A binder for this site on a DUF1259 domain-containing protein from Bacillales had to reconcile two kinds of chemistry. The target's strands and helices presented nonpolar side chains, which are best shielded from water, while the neighboring polar side chains and backbone groups would need new hydrogen-bond partners if covered.

The target sequence was: MNHGVCSVSIKRNLRVAIQGRPSRGVGMEEIMFESLDQNGIALNMAEVAILPEEVPLFTKKLVDQGIIISALHNHWIFTEPNILYIHFQSVEPPLTFAKKTAAALSVLR

The starting minibinder, 71 residues long, was: SPGDYYVILKKKSASETHIRILLEVLLEFSPYLSDEAIRTVRRLQRMSFKDVKAAFDKGPIVLPGRPRAAN

This is the structural model for those sequences.
């Protein structure tokens, strides 16, 4: 088994202010896979910057497809608007996870 | 640039299988990629393992994302 980590980082365009100043770094999304085996099964993990009002539908979209929600938290307390980070995971082919993730991302603004 | 959208491809393994899968994974996010980025991914897919590995060994591959102003 290879110990390598493969990832795709995609910037989400969120208009966020911190202490009245625009922040562009808070919208980063990352999808990664590791522990790929000979059958093409890997550990998949993702982190998506998400607005609180987007959480119910995004979470439902993922869970309905068998993806495990790993964490939901903030990184910064004082942002306008409030920004959360949702983490989710699966053990399946990376391409299968990517398709499920892309479908869920389509419901975000 | 951190403006609207950009994509960063990272690989920490030399395996051809990892690279080929990563490129396929990226194409699942094509709504977030510029046409230039999609053409670049397709070109990388056509490269030999030796050449595509060399490209990744130089560091993360950064591709332009789809512009934000699509209204």
């Amino acid at each position: 088994m290879n110990h390598g980590v493969c990832s795709v980082s995609i910037k989400r365009n969120l208009r966020v202010a911190i202490q009245g100043r625009p922040s562009r770094g808070v919208g980063m999304e990352e999808i990664m896979f590791e522990s790929l085996d000979q059958n093409g099964i890997a550990l998949n993990m993702a982190e998506v910057a998400i607005l609180p009002e987007e959480v119910p539908l995004f979470t439902k979209k993922l869970v309905d497809q068998g993806i495990i929600i790993s964490a939901l938290h903030n990184h910064w307390i004082f942002t306008e608007p409030n920004i959360l980070y949702i983490h989710f995971q699966s053990v399946e082919p990376p391409l299968t996870f990517a398709k499920k993730t892309a479908a869920a991302l389509s419901v975000l603004r | 640039s951190p403006g609207d959208y950009y994509v960063i491809l990272k690989k920490k393994s030399a395996s051809e299988t990892h690279i080929r899968i990563l490129l396929e994974v990226l194409l699942e996010f094509s709504p977030y990629l510029s046409d230039e980025a999609i053409r670049t991914v397709r070109r990388l897919q056509r490269m030999s393992f030796k050449d595509v590995k060399a490209a990744f060994d130089k560091g993360p591959i950064v591709l332009p994302g789809r512009p934000r102003a699509a209204n």

All structures and effects on binding described here were computed from predicted interfaces, and none was measured. Each variant was built on the running best, initially the starting design, and compared with it.

The first variant combined Gly3Trp in a binder loop with Phe29Met in the binder's helix. The glycine had grazed target Lys11 and Asn13, while the phenylalanine lay among target Ile10, Ile31, Ala98, Thr101, Ala102 and Leu105. The variant's predicted grip on the target loosened, and it was dropped. Tryptophan found no steady partner, and methionine lost target Ile10 and Leu105. A flexible chain may have filled this nonpolar pocket less well than a ring, although neither swap was tested alone.

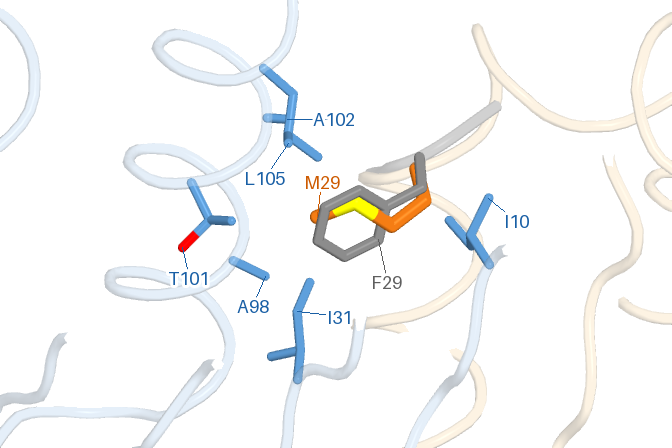
Phe29Met is shown near target Ile10, Ile31 and Leu105, with the old side chain gray, the new one orange and target residues blue. These views use one predicted model apiece and draw its polar contacts as dashes; only those that persist from model to model count as bonds in the text.

His18Val and Leu26Trp both changed the helix, where histidine had touched target Asn2, Cys6 and Leu36, and leucine had touched target Val8. The modelled interaction with the target suffered. Valine reached only target Phe33, and tryptophan scarcely met Val8. Poorer packing at either position could have been responsible.

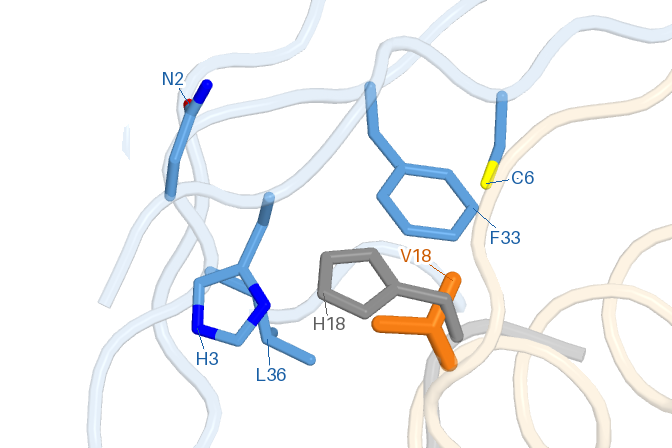
His18Val is shown with target Asn2, Cys6, Phe33 and Leu36.

Ile8Trp replaced a binder strand residue that brushed target Ser7 and Ser9, and the accompanying Glu28Phe replaced a helix residue resting against target Leu95, Ala98 and Lys99. This variant was predicted to bind far less strongly. It could not be placed reliably on the target, so no contacts were available to show whether one bulky ring or both caused the decline.

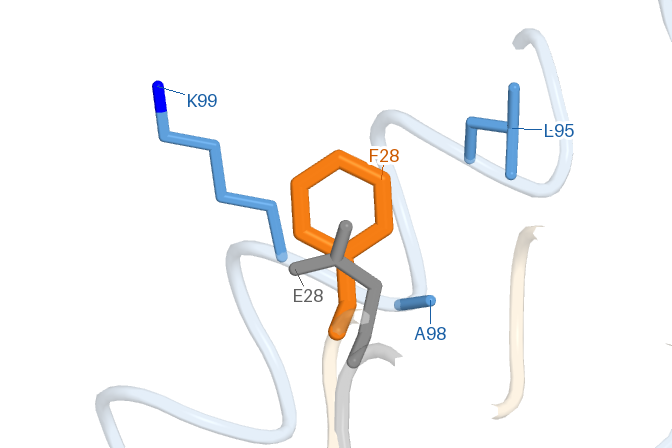
Glu28Phe is shown with target Leu95, Ala98 and Lys99.

His18Tyr came with Ile21Trp, one helical turn away. The histidine had met target Asn2, Cys6 and Leu36, and the isoleucine target Phe33, Leu36 and Pro94. For this binder, the pair greatly hindered predicted binding. Yet tyrosine hydrogen-bonded to the backbone of target Ser35 and Leu36, and tryptophan added target Gly40, Pro93 and Leu95 to the isoleucine's partners. The contacts did not explain the loss, though accommodating two large rings may have carried a cost.

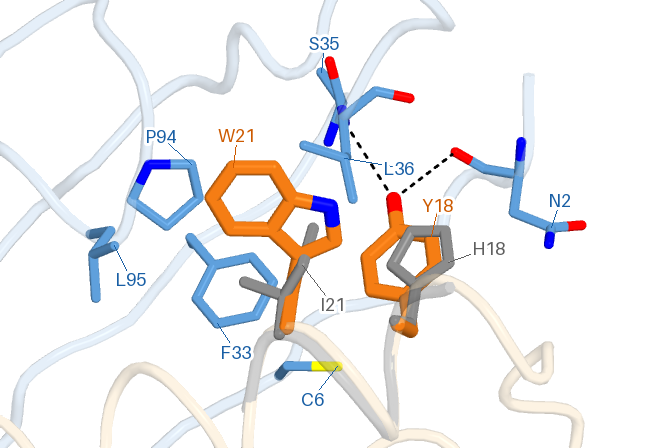
His18Tyr and Ile21Trp are shown with target Phe33, Ser35, Leu36 and Pro94.

Lys12Leu altered a strand residue with no steady target contact, and Ser15Glu a loop residue that skimmed target Asn2. This form of the binder was expected to grip the target about as tightly, and it was not kept. Leucine remained unengaged, and glutamate just reached target Met1. The binder shifted, gaining some helix contacts and losing others, perhaps in rough balance.

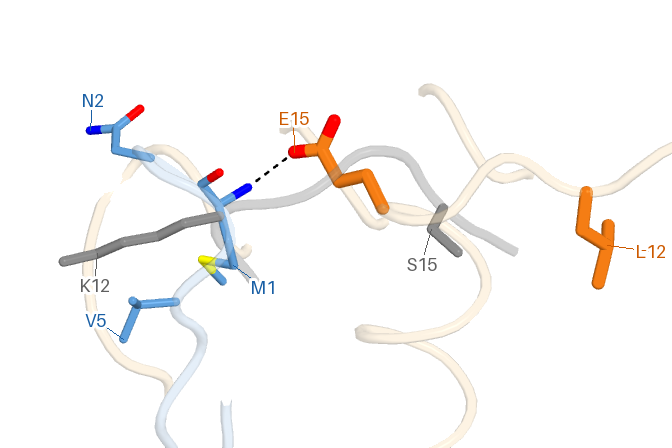
Ser15Glu and Lys12Leu are shown with target Met1, Asn2 and Val5.

Lys10Leu in the strand was paired with Leu26Lys in the helix. The original lysine had lightly touched target Val5 and Ser7, and the original leucine had rested on target Val8. The computed grip loosened sharply. Binder Leu10 only grazed Ser7, while binder Lys26 stayed against Val8 and hydrogen-bonded to the backbone of target Ser9. Placing a charge beside a nonpolar surface may have cost more than that bond repaid, but the strand swap could also have contributed.

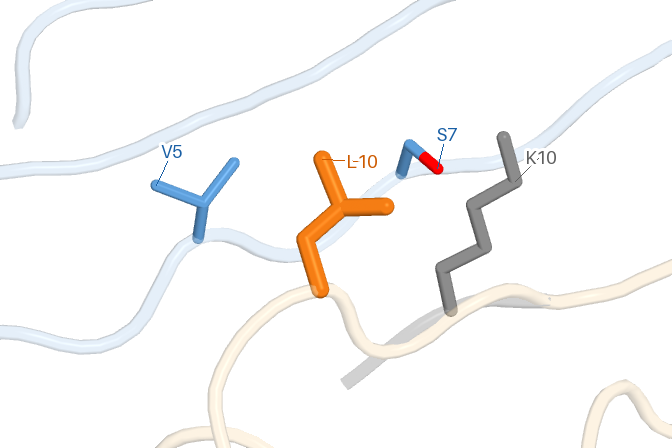
Lys10Leu is shown with target Val5 and Ser7, with the old binder laid onto the new pose.

His18Glu and Leu22Phe changed successive turns of the helix. Histidine had contacted target Asn2, Cys6 and Leu36, and leucine target Cys6 and Phe33. The predicted interaction benefited, and this variant became the running best. Glutamate lay against target Asn2, Gly4 and Leu36 and hydrogen-bonded to the Gly4 backbone, while phenylalanine kept the leucine's partners and added target Ser7. An acceptor beside the target's loop and a broader ring over its strands were both plausible gains, though their shares were not separated.

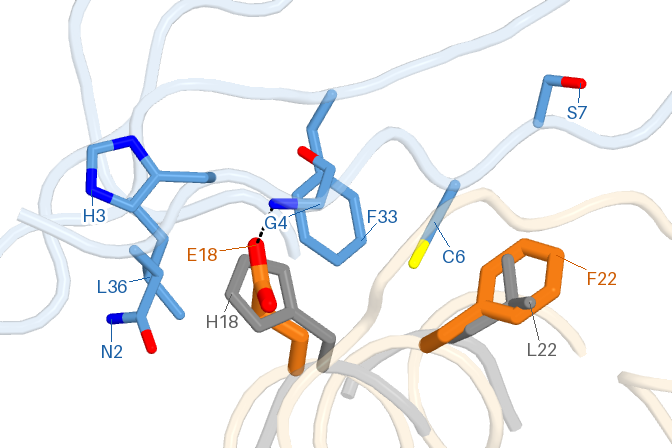
His18Glu and Leu22Phe are shown with target Gly4, Cys6, Ser7 and Phe33.

On that background, Lys11Thr replaced a binder strand residue that had leaned on target Val5. The variant was predicted to bind more strongly and became the running best. Threonine lay against target Cys6. Further along, binder Asp4 gained a backbone hydrogen bond with target Lys11 and a salt bridge with target Arg24, and binder Tyr5 hydrogen-bonded to target Asn13. Being branched near the backbone, threonine favors extended conformations, so it may have settled the whole strand against the target.

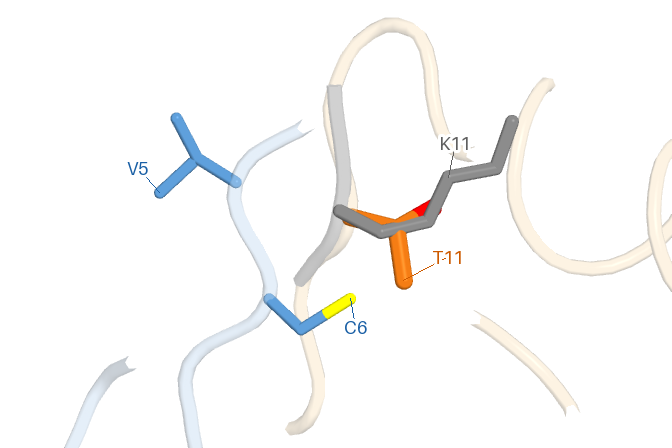
Lys11Thr is shown with target Val5 and Cys6.

Phe29Tyr added a hydroxyl to the ring in the nonpolar pocket, whose contacts now included target Val8. For this binder, the swap was roughly neutral for predicted binding and was not adopted. Tyrosine kept all the same partners, suggesting that the ring did the packing and the hydroxyl was simply tolerated.

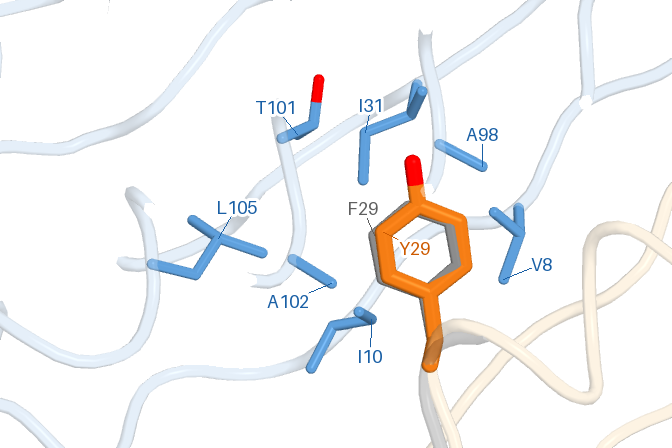
Phe29Tyr is shown with target Val8, Ile10, Ile31 and Leu105.

The same pocket swap, Phe29Tyr, was then combined with Ile8Leu, at a position whose backbone hydrogen-bonded to that of target Ser9. This form was modelled as gripping about as tightly, leaving the running best unchanged. Tyrosine again filled the pocket, and leucine kept the bond while also resting against Ser9. Pairing between backbones plausibly cared little which of two similar side chains was attached.

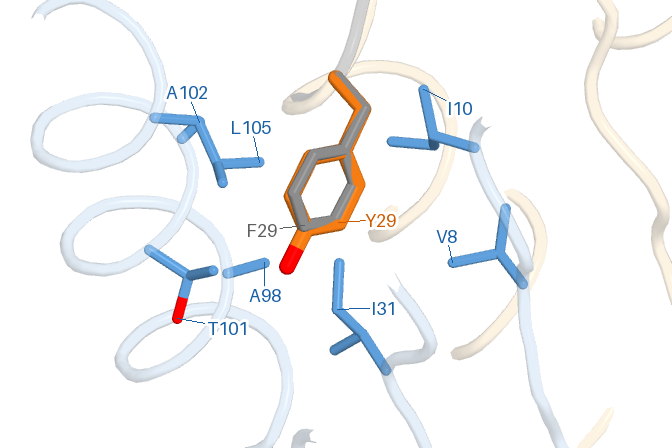
Phe29Tyr is shown with target Ile31, Ala98, Thr101 and Ala102.

Ser15Asn changed a loop residue that by now hydrogen-bonded to target Asn2. The predicted grip neither tightened nor loosened appreciably, and serine stayed. Asparagine bonded to the same partner, so one small polar group apparently stood in for another.

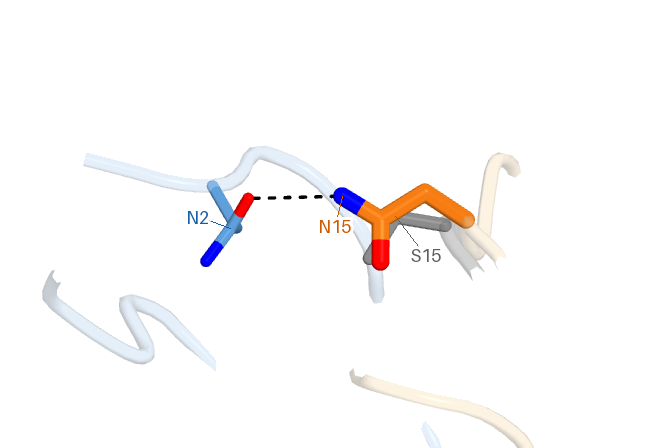
Ser15Asn is shown with target Asn2.

Val25Thr put a hydroxyl in place of a methyl where the helix met target Pro94, Leu95 and Ala98. The computed interaction was essentially unaffected, and valine was retained. Threonine touched the same residues, probably because it preserved the branched shape.

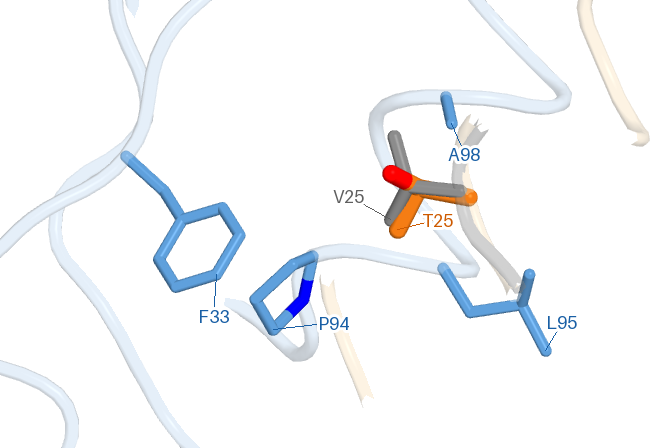
Val25Thr is shown with target Phe33, Pro94, Leu95 and Ala98.

Tyr32Phe removed the hydroxyl from a helix residue that lay on target Ile10, Ala102 and Leu105 and hydrogen-bonded to the backbone of target Ala102 and Ser106. The variant was expected to bind about as strongly and was set aside. The packing survived without those bonds, which had perhaps offered little advantage over bonds to water.

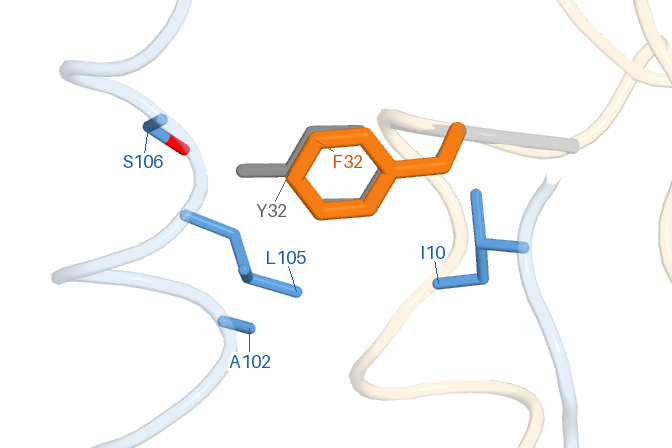
Tyr32Phe is shown with target Ile10, Ala102, Leu105 and Ser106.

Tyr6Phe made the same change in the strand, where tyrosine touched target Lys11 and Met28 and paired with the backbone of that lysine. For this binder, the swap was computed to be about neutral, and tyrosine remained. All these contacts persisted, implying that ring and backbone sufficed.

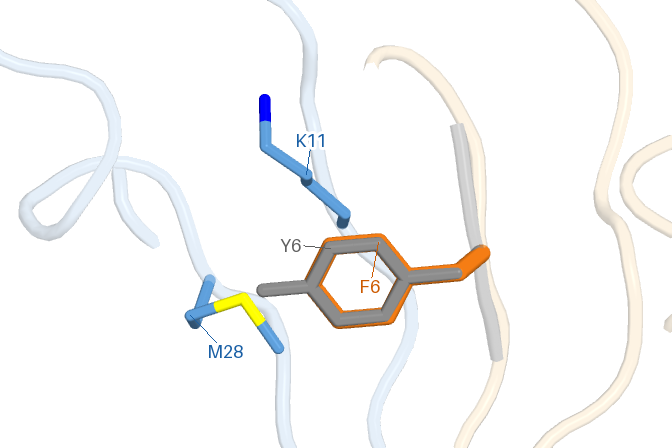
Tyr6Phe is shown with target Lys11 and Met28.

Ser13Gly trimmed a loop residue that brushed target His3 and Gly4, while Glu18Asp shortened the side chain that bonded to the Gly4 backbone and touched target Asn2, Phe33 and Leu36. This form was predicted to grip about as tightly and was not carried forward. Glycine stayed peripheral, and aspartate lost the hydrogen bond, keeping only glancing contacts. The glutamate's close fit therefore seemed dispensable, hinting that the earlier gain owed more to binder Phe22 or to the negative charge itself.

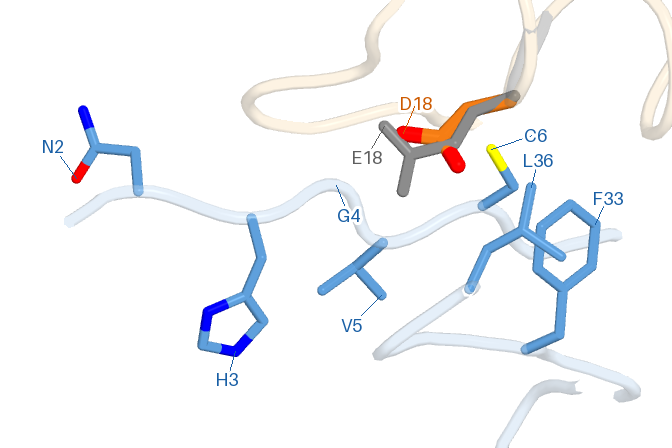
Glu18Asp is shown with target Asn2, Gly4, Cys6, Phe33 and Leu36.

Leu9His and Glu28Tyr replaced a strand residue lying on target Val8 and a helix residue lying on target Leu95, Ala98 and Lys99. The modelled grip loosened greatly, and the variant was dropped. Tyrosine kept the glutamate's partners, but histidine left Val8 and only skimmed target Val5, Cys6 and Ser7. Binder Asp4 and Tyr5 also lost their hydrogen bonds to target Lys11 and Asn13. A polar ring may have unseated the strand, although an aromatic residue at binder position 28 had accompanied a large decline before.

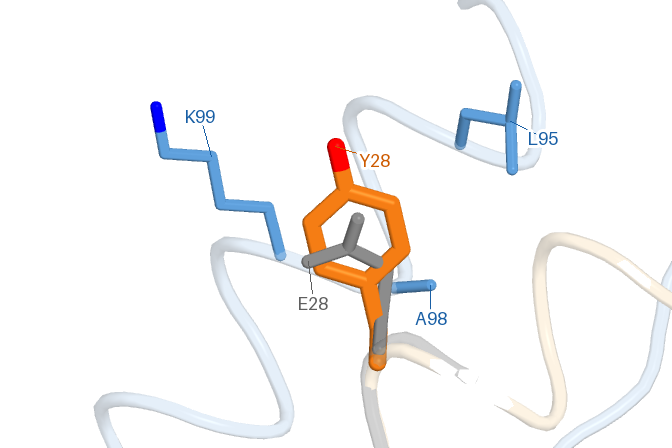
Glu28Tyr is shown with target Leu95, Ala98 and Lys99.

The best design overall carried Lys11Thr, His18Glu and Leu22Phe. Its interface was modelled with confidence, and its predicted binding was far better than that of the start.

Its sequence was: SPGDYYVILKTKSASETEIRIFLEVLLEFSPYLSDEAIRTVRRLQRMSFKDVKAAFDKGPIVLPGRPRAAN

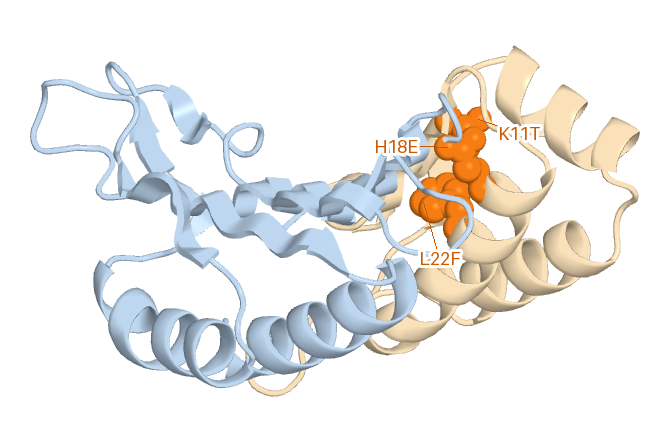
The whole final complex is shown with the target pale blue, the binder pale orange and the side chains that differ from the start as orange spheres.

The predictions favored a binder that met this target with both a strand and a helix. Binder positions 6, 8, 10 and 12 paired through their backbones with target Lys11, Ser9, Ser7 and Val5, respectively. Threonine was preferred to lysine at binder position 11, the only gain traced to a single swap, and binder Leu9 and Leu26 gave target Val8 nonpolar cover. Along the binder's helix, the favored combination had an acidic residue at 18, isoleucine at 21 and phenylalanine at 22 around target Phe33, a small branched residue at 25, glutamate at 28, and aromatic rings at 29 and 32 against target Ile10 and Leu105. Ring hydroxyls at binder positions 6, 29 and 32 were optional.

The evidence on what to avoid came from paired swaps and was less certain. The predictions disfavored binders with aromatic residues at 28, tryptophan at 8, 21 or 26, valine or tyrosine at 18, methionine at 29, or polar replacements for the leucines over target Val8. Extra contacts and hydrogen bonds alone were no assurance of stronger predicted binding.